Fitting a nanobody to an acidic site on an HPr protein

A protein surface that mixes carboxylates with an exposed strand poses an awkward chemical problem. Charged side chains and backbone groups are comfortable in water, and a binder that covers them has to compensate for the water it displaces while also fitting their nonpolar neighbours. The target here, an HPr family phosphocarrier protein from Intestinimonas, presented such a surface.

The target sequence was: MTTFPIQLTSVSDIKAFVDAASRLDCDVDVICGRYLVDGKSIMGLFSIDLSEPIHVQVQGSQAQADIFMRAIQKFLIK

The starting binder, a nanobody (VHH), was: QVQLVESGGGLVQAEGSLRLSCLVSGDTFSNYSWGWYRQAPGKQREFVARIGPGGSIDYADSVRGRFTISKDNSKKTLYLQMGSLQPEDTAVYYCRLTSEFVYWGQGTQVTVSS

The predicted pose of the binder on its target:
């Protein structure tokens, strides 16, 4: 299981993230403070404070995590 | 404030059977995706089985044919019937529930002896 930090700052960013997550054949959890949000749920991502630090947890293989990180590369925090 | 409590774990001999339960409490919706994951010592947590909100069922290849996932909406309980257990099935088993938010249980230990 792979966990990494991201930043989403706009509605367009959220839509792109959910689209990428929805194409992945495994579960994607988004961590914000005490809450876990389904990374494939646009309503879920709109319900949390994205100005807080957020992390992504890919509930799959490293290969699936690598595919996802490439798809969302512009949101990764270096 | 949804809470998940797993039960039914324990020690069982190889080729044995065990039934896990996950009781869901708090305000819940009927449209959840329900699932089981497991984590063996020193390994990553891995997918075991899932029931989607439309009732579709999916299994990891390593358990297909040996494990059966089911749920009882009236009891708000998710089940995992595990048969033909092997030492490789030894792990902490977690239930996972999701809609907009994701909930994980604390886990129940399953130990399969040879």
């Amino acid at each position: 299981m792979t966990t990494f930090p991201i930043q989403l700052t706009s509605v367009s960013d959220i839509k792109a993230f959910v689209d990428a997550a929805s194409r992945l054949d495994c579960d994607v959890d988004v961590i914000c403070g005490r809450y876990l949000v389904d990374g494939k749920s646009i309503m879920g991502l709109f319900s949390i404070d994205l100005s807080e630090p957020i992390h992504v947890q890919v509930q799959g293989s490293q290969a699936q995590a690598d595919i996802f990180m490439r798809a969302i590369q512009k949101f990764l925090i270096k | 404030q949804v809470q998940l409590v797993e039960s039914g774990g324990g020690l069982v001999q190889a080729e044995g059977s065990l039934r896990l339960s996950c009781l869901v409490s708090g305000d819940t919706f009927s449209n959840y995706s329900w699932g089981w994951y497991r984590q063996a010592p020193g390994k990553q947590r891995e997918f075991v089985a899932r029931i989607g909100p439309g009732g579709s069922i999916d299994y990891a290849d390593s358990v297909r044919g040996r494990f059966t996932i089911s749920k009882d909406n009236s009891k708000k309980t998710l089940y995992l019937q595990m048969g033909s257990l092997q030492p490789e099935d030894t792990a902490v088993y977690y239930c996972r529930l999701t809609s907009e938010f994701v909930y994980w249980g604390q886990g129940t230990q399953v130990t399969v002896s040879s």

All structures and outcomes described here were predicted by a model, and none was measured. Residues are numbered sequentially along each chain, without an antibody numbering scheme.

In the starting complex, binder R96 in CDR3 formed salt bridges with target D27 and D29, and binder R50 in CDR2 also paired with D27. The backbones of binder E100 and V102 hydrogen-bonded to those of target D38 and L36, respectively, while binder F101 lay against Y35 and V37 of the same target strand. Framework residues Y37, Q44 and W104 of the binder completed the interface. Each mutant was made from, and compared with, the best design so far, called the incumbent.

The first mutant, T98→Y in CDR3, was predicted to be strongly deleterious. The threonine had only grazed target D38, and with tyrosine the model could not place the binder reliably. A light contact need not mean spare room, and the aromatic ring may have been too bulky here.

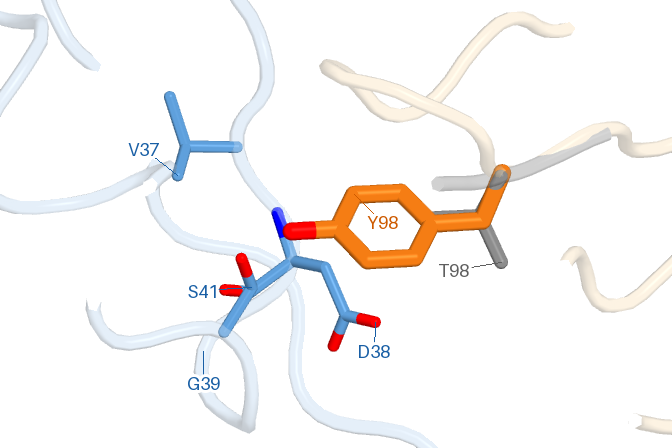
Binder T98→Y is shown near target V37, D38, G39 and S41, with the old side chain gray, the new one orange and target residues blue. Here and below, any dashes link polar atoms that lie close in one sampled model; the description keeps to bonds found in a majority of the models.

Combining R96→Y, S99→D and V102→I made the binder far less likely to bind, by the model. No dependable complex emerged. Tyrosine could not supply the arginine's charge to target D27 and D29, and the new aspartate put an acid where serine had brushed target D38 and S41. Both plausibly hurt, though neither could be separated from the larger side chain at binder position 102.

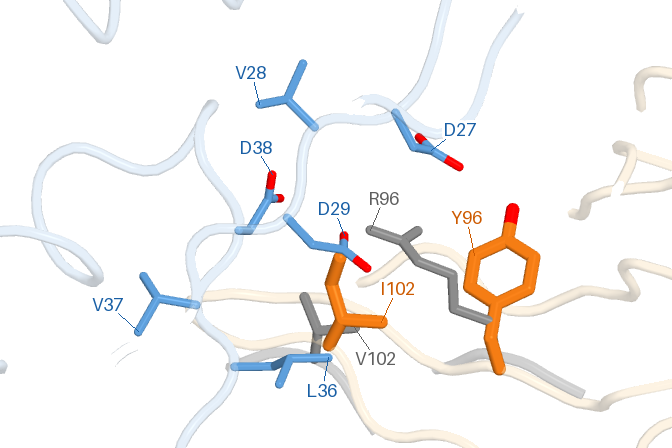
Binder V102→I and R96→Y are shown with target D27, D29, L36, V37 and D38.

The CDR3 pair S99→G and F101→Y was predicted to be deleterious. Its binding geometry was uncertain, so the explanation is tentative. Glycine may have loosened the loop, or the added hydroxyl may have fitted poorly where phenylalanine had rested on target Y35 and V37.

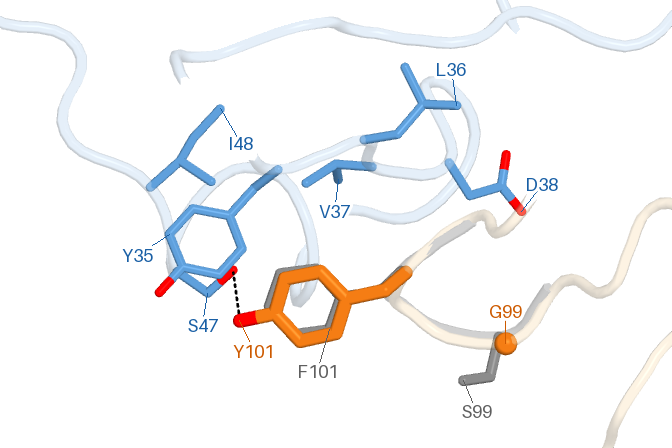
Binder F101→Y and S99→G are shown with target Y35 through D38, S47 and I48.

A mutant carrying R96→E, E100→I and V102→I was much less likely to bind, by the model, and had no reliable placement. Reversing the charge at binder position 96 would set a carboxylate against target D27 and D29, suggesting repulsion. The isoleucines also altered the residues whose backbones paired with the target strand, so they may have shared the cost.

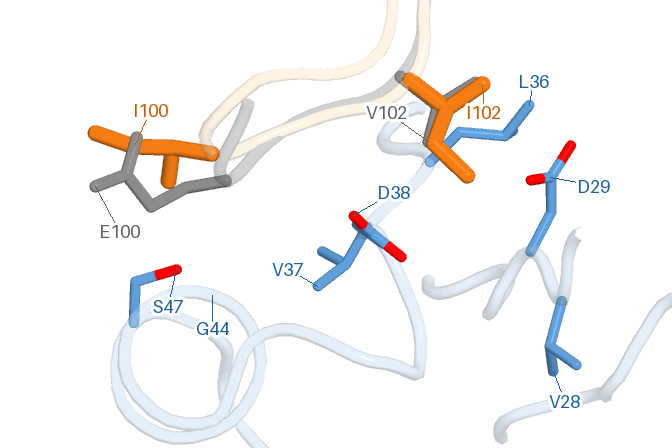
Binder V102→I and E100→I are shown with target D29, L36, V37, D38 and G44.

R96→N together with T98→K was predicted to be strongly deleterious. The pair preserved the net charge of CDR3 but moved its positive group away from the position that had served target D27 and D29. No trustworthy contacts could be read, but the result suggested that net charge alone was insufficient.

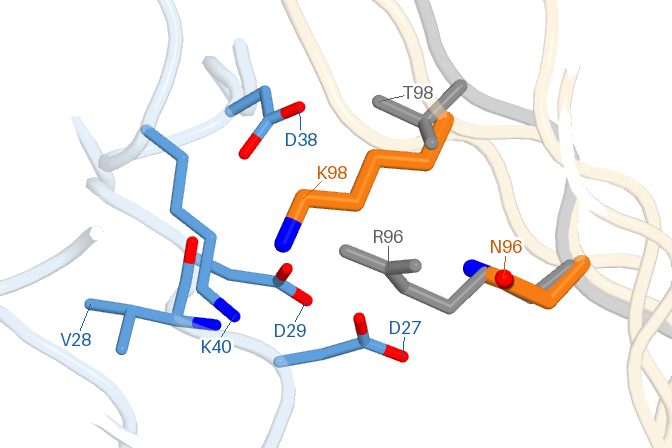
Binder T98→K and R96→N are shown with target D27, D29, D38 and K40.

The model judged the combination of R96→M, E100→A and F101→W far less likely to bind, and found no convincing arrangement for it. Methionine offered length without charge, alanine trimmed a side chain that had lain against target M43 and G44, and tryptophan enlarged the ring beside target Y35 and V37. Any of these could have contributed.

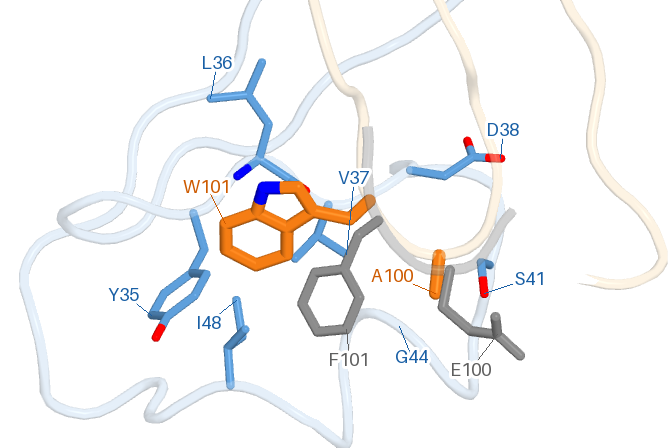
Binder F101→W and E100→A are shown with target Y35, V37, D38, S41 and G44.

Next came R50→G with R96→W, predicted to be highly deleterious. Both arginines had formed salt bridges with target D27, and the mutant could not be positioned with confidence. Presumably the target's acids would have been covered without any positive partner.

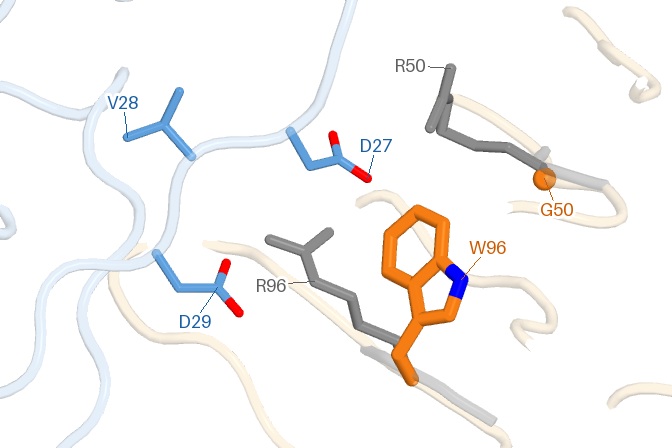
Binder R96→W and R50→G are shown with target D27, V28 and D29.

The single substitution E100→D was predicted to be beneficial, and this mutant became the incumbent. Aspartate kept the backbone hydrogen bond to target D38 and the packing against helix residues M43 and G44, and it added a hydrogen bond to target S41. With the charge unchanged, the gain probably came from geometry: a side chain shorter by one methylene is less flexible, and appeared to hold its carboxylate at a better distance from the serine.

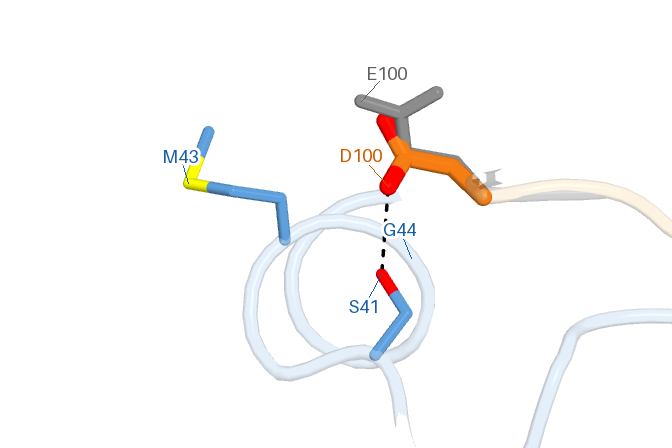
Binder E100→D is shown with target S41, M43 and G44.

On this new background, D100→T with F101→Y was less likely to bind, by the model. Threonine retained the backbone bond to target D38 but lost the contacts with S41, M43 and G44. Tyrosine lay against target Y35 and V37 as phenylalanine had, and binder T98 gained a hydrogen bond to target D38. The lost contacts pointed to position 100, although the tyrosine had now appeared in two poorer mutants and could not be cleared.

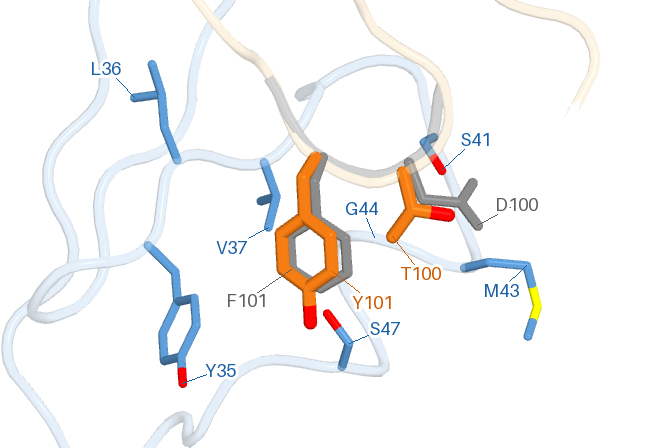
Binder D100→T and F101→Y are shown with target Y35, V37, S41, M43 and G44.

R96→I, made alone, was predicted to be strongly deleterious. A branched hydrocarbon could not reproduce the salt bridges to target D27 and D29, and the model no longer settled on a complex. This mutant isolated what the earlier combinations had only suggested: replacing this arginine could by itself cause a large predicted loss.

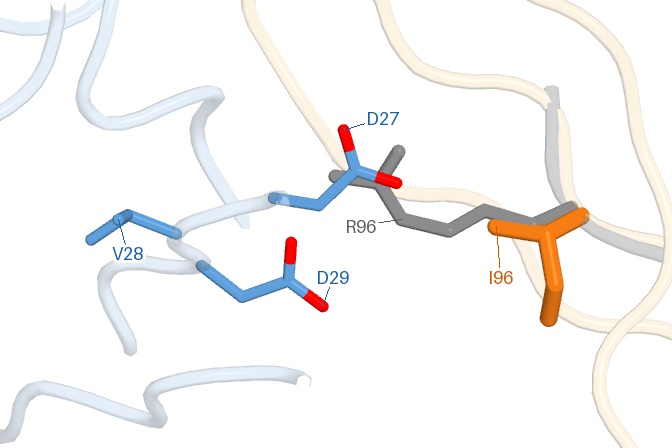
Binder R96→I is shown with target D27, V28 and D29.

In CDR1, F29→I was predicted to be neutral, and the incumbent stayed. Neither side chain made a lasting contact with the target. Binder T98 gained a hydrogen bond to target D38, showing that an extra bond in a modelled structure need not improve a design.

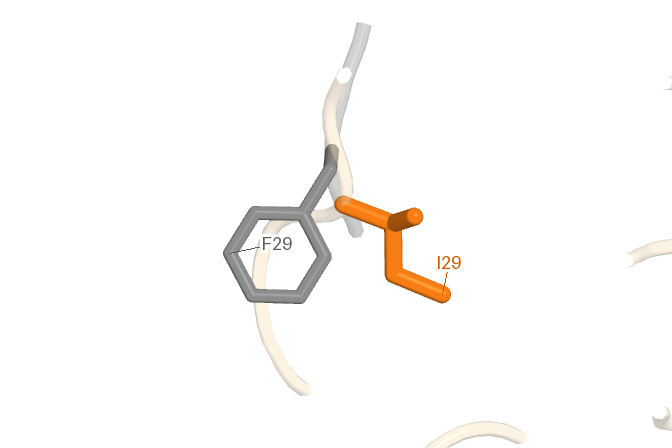
Binder F29→I is shown, with no target residue near enough to draw.

S33→R in CDR1, joined by G52→I and D58→S in CDR2, was predicted to be deleterious. None of the original residues had engaged the target steadily. The arginine formed a salt bridge with target D38, while the other two positions stayed out of contact, so the contacts did not explain the loss. One possibility is that isoleucine strained a loop shape that glycine had allowed.

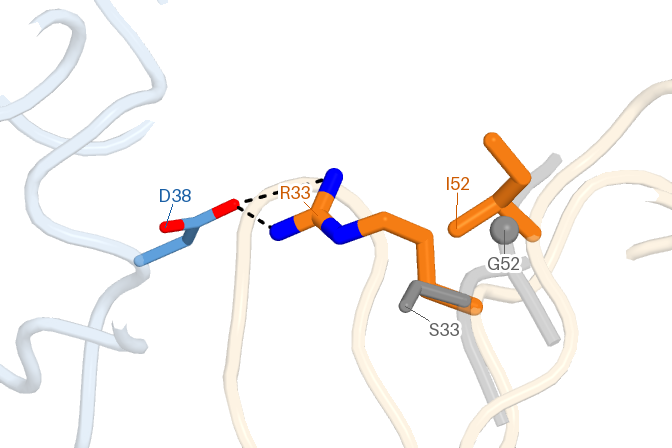
Binder S33→R and G52→I are shown with target D38.

With I57→T in CDR2, the binder was about as likely to bind as the incumbent, by the model, and the substitution was not kept. Neither residue touched the target consistently. The hydrogen bond from binder T98 to target D38 appeared again, still without evident benefit.

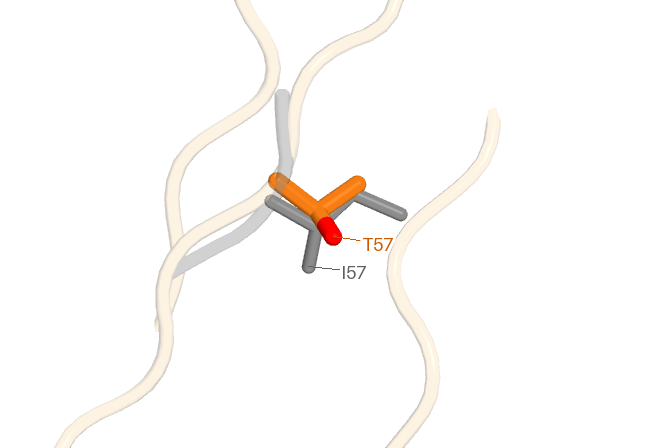
Binder I57→T is shown, with no target residue near enough to draw.

The prediction for R50→S, R96→E and F101→M together was strongly deleterious, with no credible bound structure. The substitutions removed the arginines paired with target D27, put an acid in place of one, and took away the ring on target Y35 and V37. Given the result for R96→I, the change at position 96 was probably sufficient.

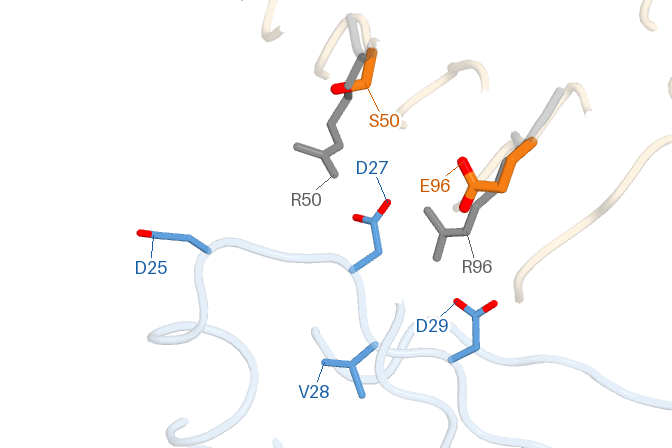
Binder R96→E and R50→S are shown with target D25, D27, V28 and D29.

Three CDR1 substitutions, F29→I, Y32→H and W34→T, were jointly predicted to be beneficial and passed into the incumbent. None of these positions had a steady target contact before or after. Elsewhere, binder T98 settled against target D38, binder V102 lost its packing with target V37, and binder W104 lost its contacts with target D29 and Q59. These shifts did not readily explain the gain. Since F29→I alone had been neutral, the other substitutions or the combination probably mattered, perhaps by reshaping CDR1 and the adjacent CDR3.

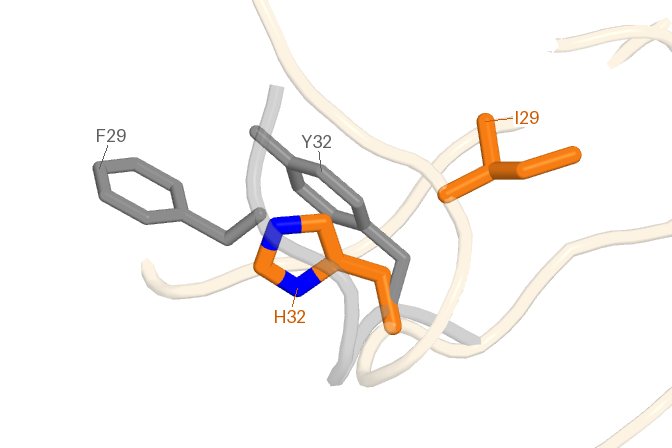
Binder F29→I and Y32→H are shown, with no target residue near enough to draw.

Adding S33→R and D58→S made the binder more likely to bind, by the model, and both were kept. Where serine had made no steady contact, binder R33 formed salt bridges with target D27 and D38. Binder position 58 remained out of contact, though removing an acid may have suited this acidic site. The arginine was the likelier contributor but was never tested alone. The earlier mutant containing this pair had also carried G52→I and the original CDR1 residues at 29, 32 and 34, so either difference could explain the reversal.

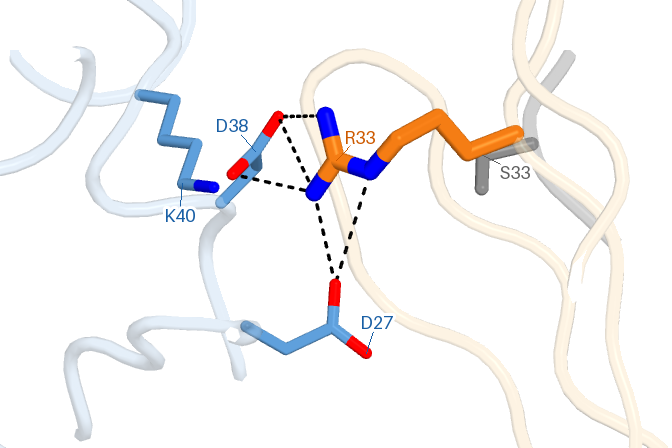
Binder S33→R is shown with target D27, D38 and K40.

This last mutant was the best overall and, by the model, far more likely to bind than the starting nanobody, with a confidently predicted interface. It carried F29→I, Y32→H, S33→R, W34→T, D58→S and E100→D.

Its sequence was: QVQLVESGGGLVQAEGSLRLSCLVSGDTISNHRTGWYRQAPGKQREFVARIGPGGSISYADSVRGRFTISKDNSKKTLYLQMGSLQPEDTAVYYCRLTSDFVYWGQGTQVTVSS

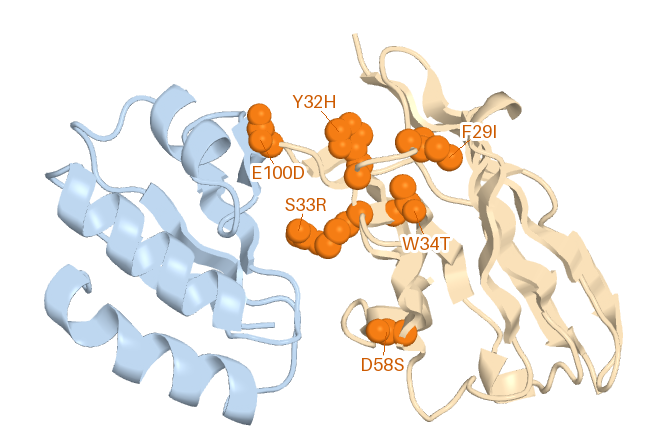
The whole final complex is shown with the target pale blue, the binder pale orange and side chains that differ from the start as orange spheres.

Against this target, the predictions favored long, positive side chains placed to meet the acids: binder R96 at target D27 and D29, R50 at D27 and the backbone of D25, and R33 between D27 and D38. Binder Y37 added a hydrogen bond to target D27. They also favored a CDR3 whose backbone paired with target D38 and L36 through positions 100 and 102, with a short aspartate at 100 reaching target S41. The best design kept a small threonine at 98 and nonpolar F101 and V102 against target V37 and L36, although replacements for those last two were never tested alone. Smaller residues at binder positions 29, 32 and 34 were favored as a set. The predictions argued most clearly against replacing R96 or putting a bulky ring at 98, and more tentatively against threonine at 100, tyrosine at 101 and isoleucine at 52.